Engineer: The target is a DUF3788 domain-containing protein from Bacillota, possibly just one domain of it: MTEHDKVRFETVKFMRGKYRLDEVAGMYYDIPCLKFRQGKKTIVSINLYDDHYDFQIVLGKAEREKFEAVKHEFPLEIQELYDRERTLHDGKWLLIRVADLKTLEAVKKLILIKKKPNRSLFQKKMPCIANADIAAIYVCITPALPKNSEKCQFRI

The starting minibinder is: QLPLSSYNGMKLEVDGLDINTQVLSPDVLSLNVIDKKTPDKRKYEILIEMKEGGSLKSPEEIKEIAKAVVRENQ

In silico complex, binder last:
Amino acid sequence: MTEHDKVRFETVKFMRGKYRLDEVAGMYYDIPCLKFRQGKKTIVSINLYDDHYDFQIVLGKAEREKFEAVKHEFPLEIQELYDRERTLHDGKWLLIRVADLKTLEAVKKLILIKKKPNRSLFQKKMPCIANADIAAIYVCITPALPKNSEKCQFRI
Amino acid sequence: QLPLSSYNGMKLEVDGLDINTQVLSPDVLSLNVIDKKTPDKRKYEILIEMKEGGSLKSPEEIKEIAKAVVRENQ
Repeated sequence: MTEHDKVRFETVKFMRGKYRLDEVAGMYYDIPCLKFRQGKKTIVSINLYDDHYDFQIVLGKAEREKFEAVKHEFPLEIQELYDRERTLHDGKWLLIRVADLKTLEAVKKLILIKKKPNRSLFQKKMPCIANADIAAIYVCITPALPKNSEKCQFRI
Repeated sequence: QLPLSSYNGMKLEVDGLDINTQVLSPDVLSLNVIDKKTPDKRKYEILIEMKEGGSLKSPEEIKEIAKAVVRENQ
């Protein structure tokens, strides 16, 4: 699995393990885009390039206050991005290029600031299936919500 | 035998389980499983990570994995 594939997999595992959000597919110009939304609120938007991902996160006032309290814990690149971006009426727009798992860990922290999780992470299970090609199985279990099984799980 | 990509977008049914598949990468298959036999129609999401170049043997293996996961978590 390439680093690009690992970033996509870890993103899906994190977002679906931590949250119950709608996944909405779209386009950013000619680039596929995936949005994770709660109703009309976009928690994170991801532009799906061939060799990296651009994660877009908008921080409102309360979220900016939380970030500023822990800003020193983030990579310098993210601190500098935050400082140079203007705060618009609808919040501070951060666009972060993610090409490796290290940068993804920082983005995960930003997502946690923006939305408190309400689910458990995926739990790794040892496969009881006789297929030597399987490296791992991960399971996340939730009681079904009305329409949860009918939501768009994957839009790409 | 078949590449993992050949298992994308399948709809399978076994033992009261509705299974929808999605390939997330060349090495990762996602199963969205609904157990219709439970009162709340319990939902499982199962991520199957393959070793490099690995794949599943058939759609029946998907059904067996889903059944095994549901059984283990009852």

Analyst: Every structure and binding effect here is inferred by computation, not observed.

Engineer: What does N32S+R42K+L47F do to the binder?

Analyst: It scores far above the start and becomes the incumbent. Binder residue 47, on strand 4, keeps its backbone pairing with target Tyr138 and its packing on Phe9, but trades Lys13 and Phe122 for Arg8. A ring may suit those aromatic neighbours, though no mutation is isolated. Binder Glu49 gains a salt bridge to target Lys13, Lys42 still meets target Ile141, and Ser32 makes no steady contact.

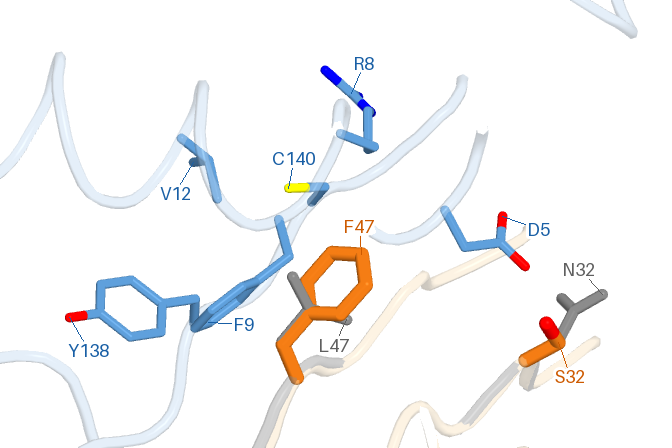
L47F and N32S near target Arg8, Phe9 and Tyr138, with old side chains gray, new ones orange and target residues blue. The close-ups each come from a single predicted structure, whose polar contacts are dashed; some don't hold up in repeat predictions, and the text doesn't count them.

Engineer: How about K42R+K43R+F47L?

Analyst: It is far less likely to bind than the incumbent, by the model. Both arginines keep their predecessors' contacts, but Leu47 returns to target Lys13 and Phe122, the pose shifts, and binder Glu49 loses its salt bridge. I suspect the missing ring.

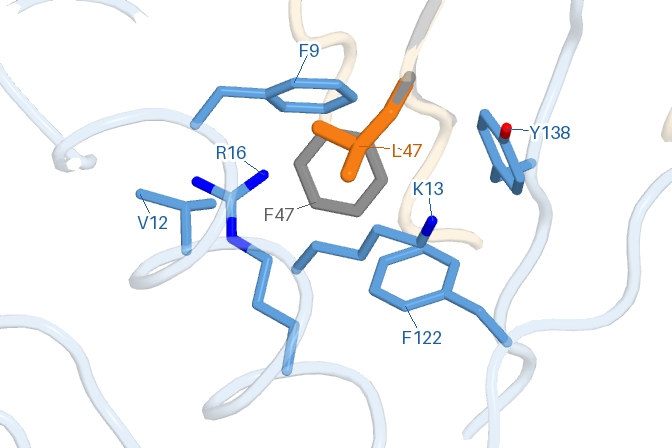
F47L beside target Phe9, Lys13, Phe122 and Tyr138.

Engineer: And T38S+I48L+G54A?

Analyst: That scores below the incumbent. Binder residue 48 moves from target Ile134 to Ile137, Ala54 settles against target Asp133, and Ser38 has no steady partner. The binder shifts and loses the Lys13 salt bridge, perhaps because leucine branches differently from isoleucine.

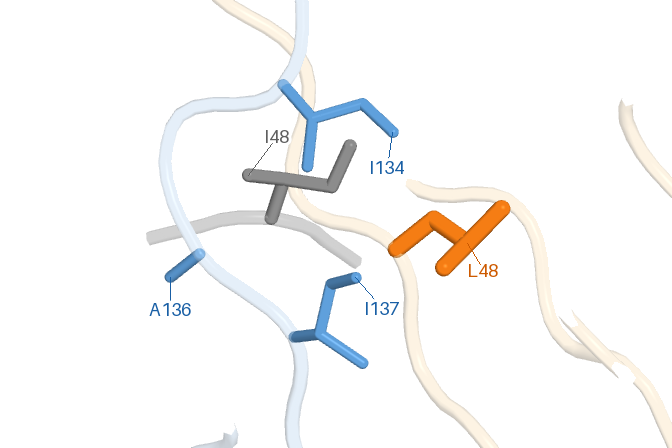
I48L with target Ile134, Ala136 and Ile137.

Engineer: What happens with Y44L+S55R+E61L?

Analyst: It is expected to reduce affinity greatly. Leu61, on the binder's helix, still touches target Asn131 but cannot supply glutamate's hydrogen bond. Arg55's backbone bond goes to target Asp133 instead of Asn131, and Leu44 stays on target Ile141. Losing both bonds to Asn131 may outweigh the contacts gained elsewhere.

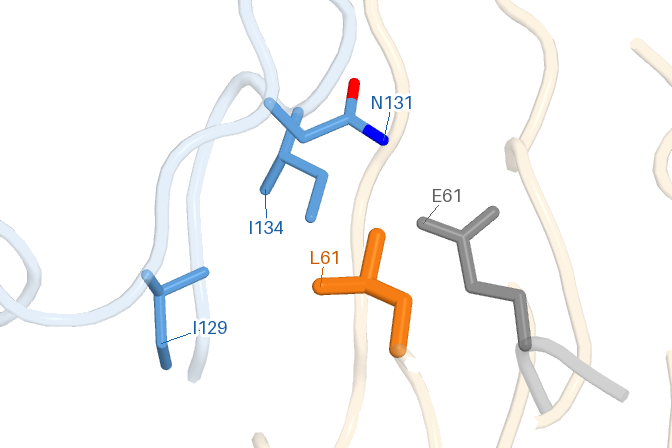
E61L near target Ile129, Asn131 and Ile134.

Engineer: Where does E45Q+F47L+S55T land?

Analyst: Below the incumbent's score. Gln45 gains a hydrogen bond to target Arg16 and packs on Phe122, but Leu47 again leaves target Arg8, and the Lys13 salt bridge disappears. Thr55 only grazes target Asn131, where serine made a backbone bond.

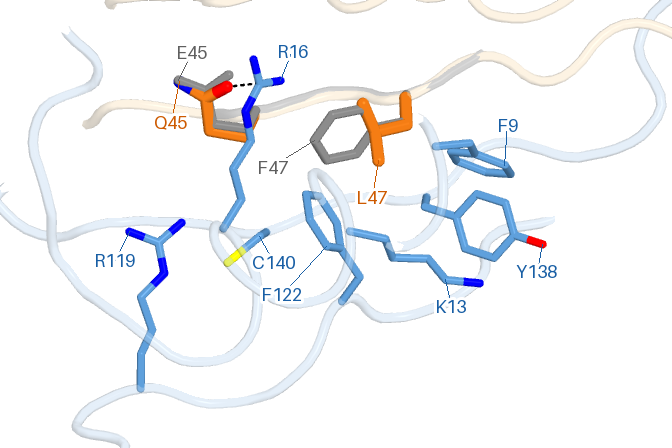
F47L and E45Q among target Phe9, Lys13, Arg16 and Phe122.

Engineer: What about V23E+E45K+R71K?

Analyst: This is expected to enhance affinity, and it becomes the incumbent. Lys45 keeps the backbone pairing with target Cys140 and adds a salt bridge to Asp5, which glutamate would repel. That is a plausible cause, since Glu23 only brushes target Thr2 and Lys71 has no steady contact. Binder Ser30 and Glu49 also gain hydrogen bonds, to target Asp5 and Tyr138 respectively.

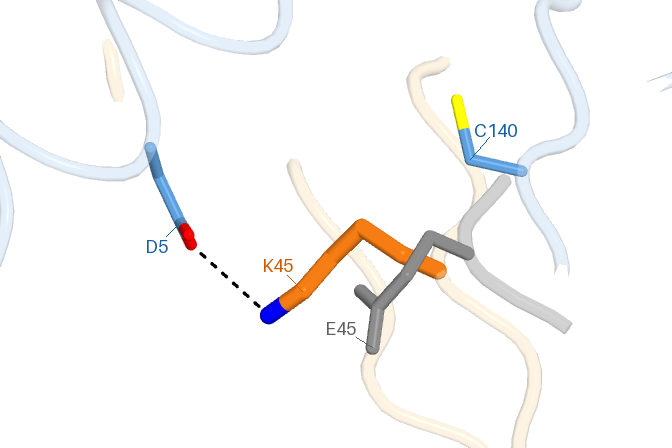
E45K with target Asp5 and Cys140.

Engineer: How does K43R+I65F+E72D compare?

Analyst: The model makes it less likely to bind than the new incumbent. Arg43 loses the backbone bond to target Thr142. On the binder's helix, the bulkier Phe65 keeps target Ile137 but swaps Ile129 for Ile134, while Asp72 makes no steady contact. Binder Glu49 also drops its bond to target Tyr138.

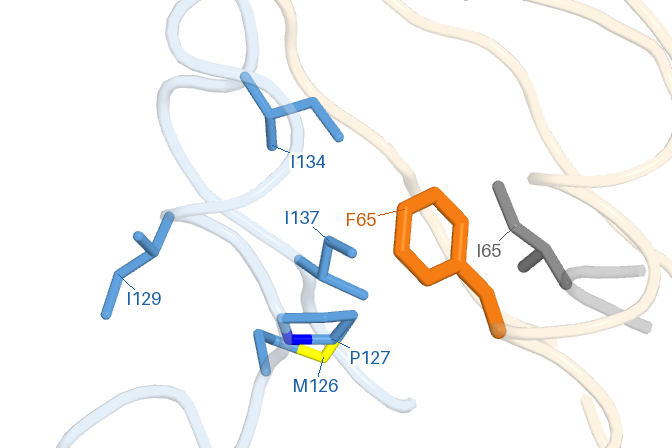
I65F near target Ile129, Ile134 and Ile137.

Engineer: And Q22E+F47L+M50A?

Analyst: It scores far below the incumbent. Glu22 exchanges a hydrogen bond to target Thr2 for a salt bridge to Arg8. Leu47 gives up target Asp5, Arg8 and Cys140, and Ala50 hardly reaches target Asp133 and Ile134, where methionine packed. Two smaller side chains probably leave the interface underfilled.

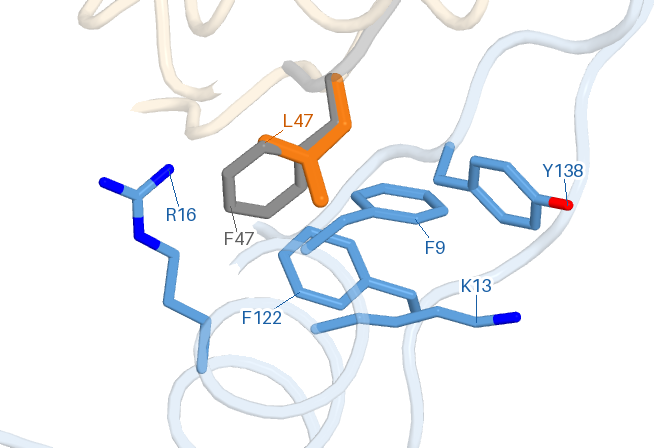
F47L against target Phe9, Lys13, Phe122 and Tyr138.

Engineer: What comes of Q22Y+F47D+E49V?

Analyst: A large expected reduction in affinity, with a shifted pose. Asp47 finds a salt bridge to target Arg16 but loses most of phenylalanine's packing. Val49 keeps its backbone pairing, yet has no carboxylate for target Lys13 or Tyr138, and Tyr22 leaves target Thr2.

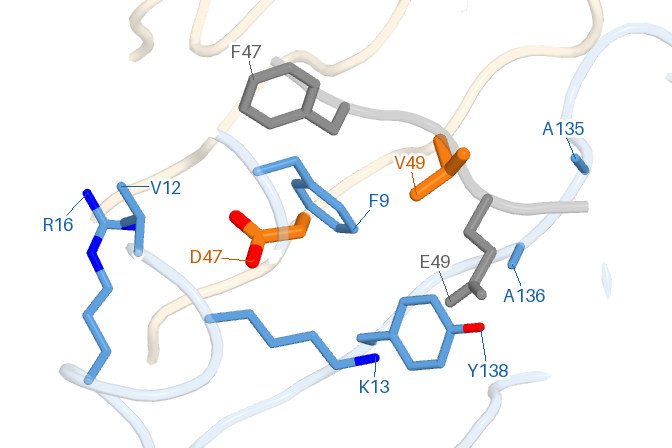
E49V and F47D near target Phe9, Lys13, Arg16 and Tyr138.

Engineer: How does L24V+Y44H+I46M fare?

Analyst: It is far less likely to bind, by the model, and has no reliable placement. In the incumbent, Leu24 rests on target Asp5 and Lys6, Tyr44 covers target Ile141, and Ile46 is marginal. Shorter valine and more polar histidine could weaken that packing.

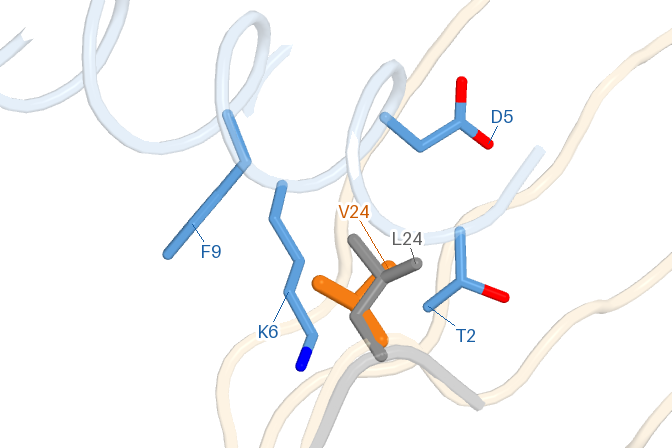
L24V, laid onto the earlier pose, beside target Asp5 and Lys6.

Engineer: And L24V in another combination, E23Y+L24V+E61D?

Analyst: This also scores far below the incumbent, with no dependable pose. Glu23 had little contact to lose, but valine may fall short of the target's helix, and aspartate may not reach target Asn131 as Glu61 does. Neither is tested alone.

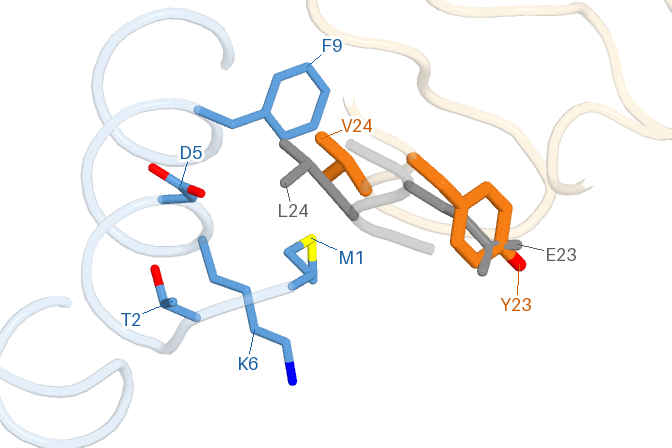
L24V and E23Y near target Thr2, Asp5 and Lys6.

Engineer: What does K43F+M50Y+K51T give?

Analyst: Affinity is expected to fall sharply. Phe43 keeps the backbone bond to target Thr142, and Thr51 still bonds to the target's loop at Ala132 and Asp133. Tyr50, however, only skims Asp133 and Ile134, so a rigid ring may fit worse than flexible methionine. The pose shifts, and binder Lys42 leaves target Ile141.

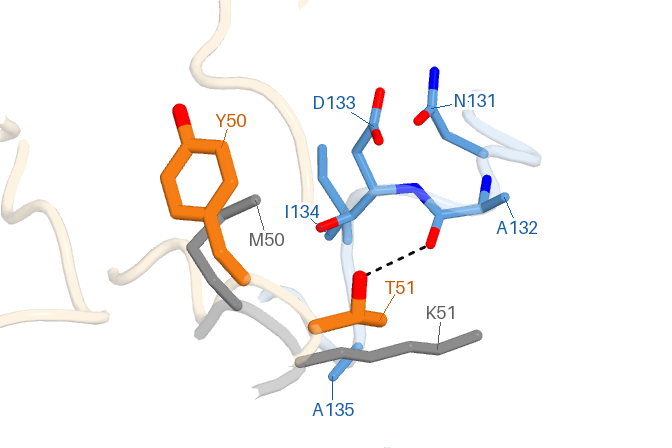
K51T and M50Y along target Ala132, Asp133 and Ile134.

Engineer: How about Q1L+I48K+K57I?

Analyst: By the model, it is much less likely to bind, and its position is unresolved. Lys48 puts a charge where isoleucine packed on target Ile134, which is probably costly. Binder Lys57's packing on target Asn131 is also at stake, while Gln1 was peripheral.

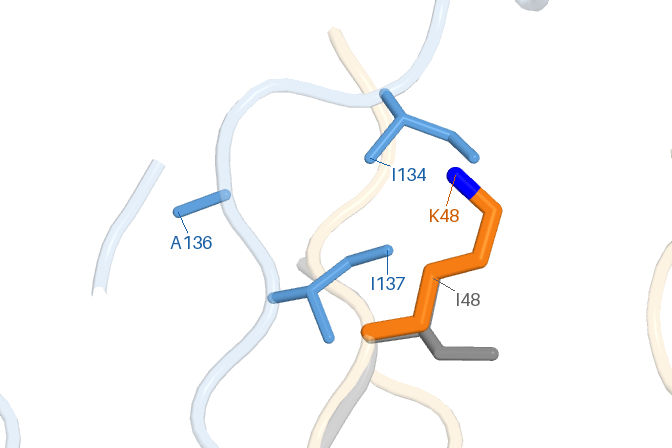
I48K, laid onto the earlier pose, near target Ile134 and Ile137.

Engineer: And Q1N+V28I+Y44H?

Analyst: It scores far below the incumbent and yields no trustworthy pose. Binder Val28 sat against target Phe9, where isoleucine might crowd, and histidine again replaces the tyrosine on target Ile141. The contacts don't settle which matters.

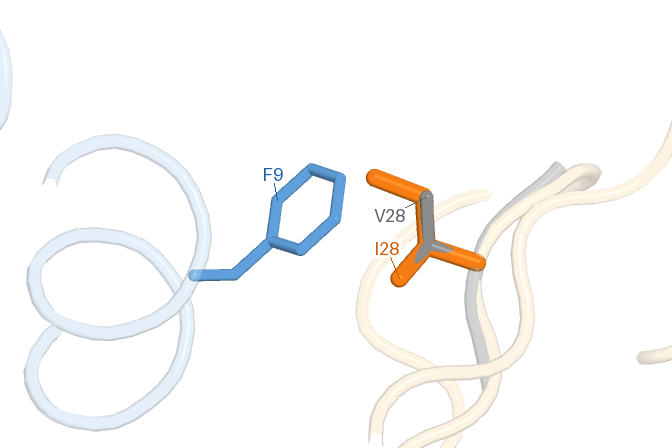
V28I, laid onto the earlier pose, next to target Phe9.

Engineer: What is the effect of F47W+E49N+A68Y?

Analyst: Predicted affinity drops greatly, and the binder cannot be placed with confidence. Tryptophan may overfill Phe47's niche between the target's helix and strand, and neutral Asn49 cannot form a salt bridge with target Lys13. Tyr68 adds bulk where alanine just brushed target Ile129.

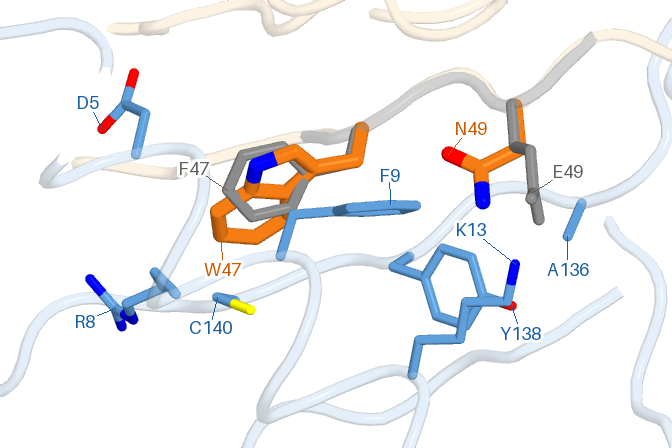
F47W and E49N, laid onto the earlier pose, near target Phe9, Lys13 and Tyr138.

Engineer: Where does L24H+K45V+M50R fall?

Analyst: Its score is far below the incumbent's, again without a reliable pose. Val45 removes the charge that paired with target Asp5. His24 and Arg50 bring polar groups where leucine packed on the target's helix and methionine on its loop.

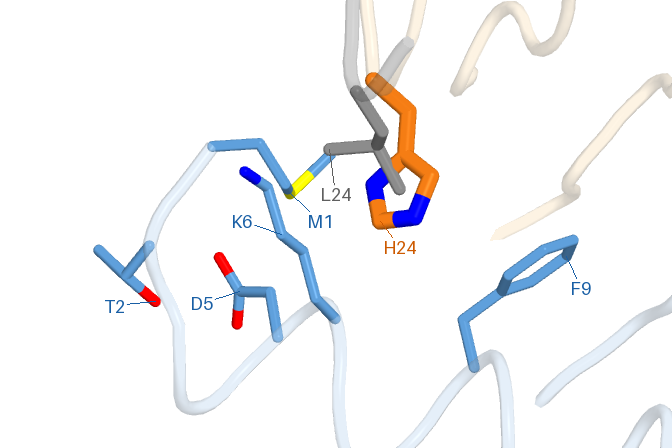
L24H beside target Asp5, Lys6 and Phe9.

Engineer: What about Q22I+F47Y+E72D?

Analyst: It is far less likely to bind, by the model. Tyr47 retains only target Tyr138, suggesting that its hydroxyl is unwelcome in phenylalanine's niche. Ile22 loses target Thr2, and Asp72 has no steady partner. Binder Leu24 and Ser30 also lose their hold on the target's helix.

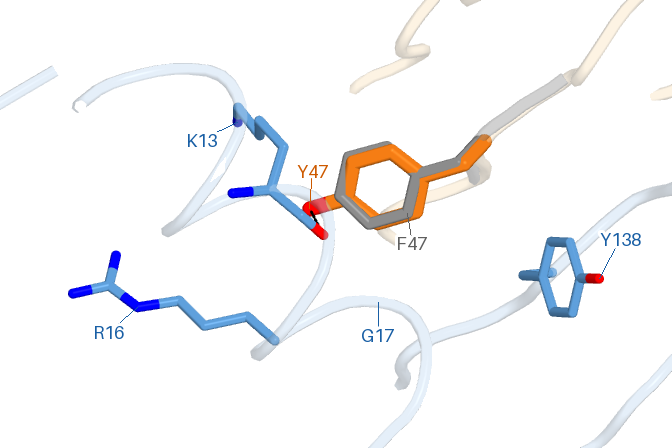
F47Y near target Lys13, Arg16 and Tyr138.

Engineer: Which design is best overall?

Analyst: The incumbent, carrying N32S+R42K+L47F and V23E+E45K+R71K. It scores far above the start, with a confidently predicted interface: QLPLSSYNGMKLEVDGLDINTQELSPDVLSLSVIDKKTPDKKKYKIFIEMKEGGSLKSPEEIKEIAKAVVKENQ

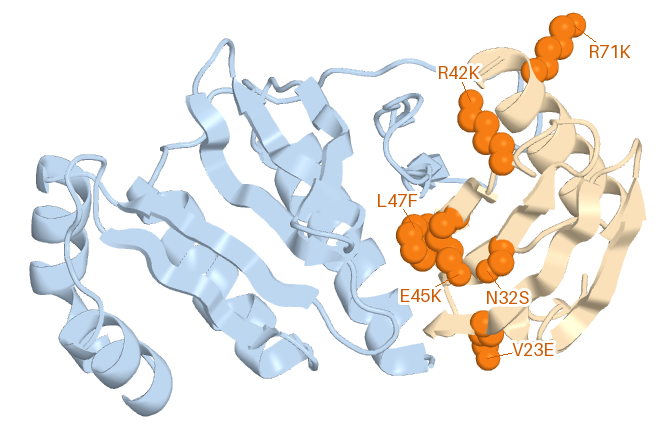
The final complex, with the target pale blue, the binder pale orange and side chains that differ from the start as orange spheres.

Engineer: So what does this target want from a binder?

Analyst: The predictions favor a strand that pairs with the target's backbone from Asp133 to Thr142, through binder residues 43, 45, 47, 49 and 51. Facing the target's helix, they favor Phe47 against Phe9 and nearby Tyr138, flanked by positive Lys45 for Asp5 and negative Glu49 for Lys13.

Around that core, they favor nonpolar packing from binder Leu24 and Val28 on the helix, Ile48 and Met50 on target Ile134, Tyr44 on Ile141, and Ile65 on Ile129 and Ile137. Binder Gln22, Ser30 and Glu61 supply hydrogen bonds to target Thr2, Asp5 and Asn131, respectively.

The mutations came in groups, so individual effects remain inferences. Still, the predictions argue against leucine, aspartate, tyrosine or tryptophan at binder position 47, against removing the charges at 45 and 49, and against shrinking or charging the side chains that pack at 24, 48 and 50.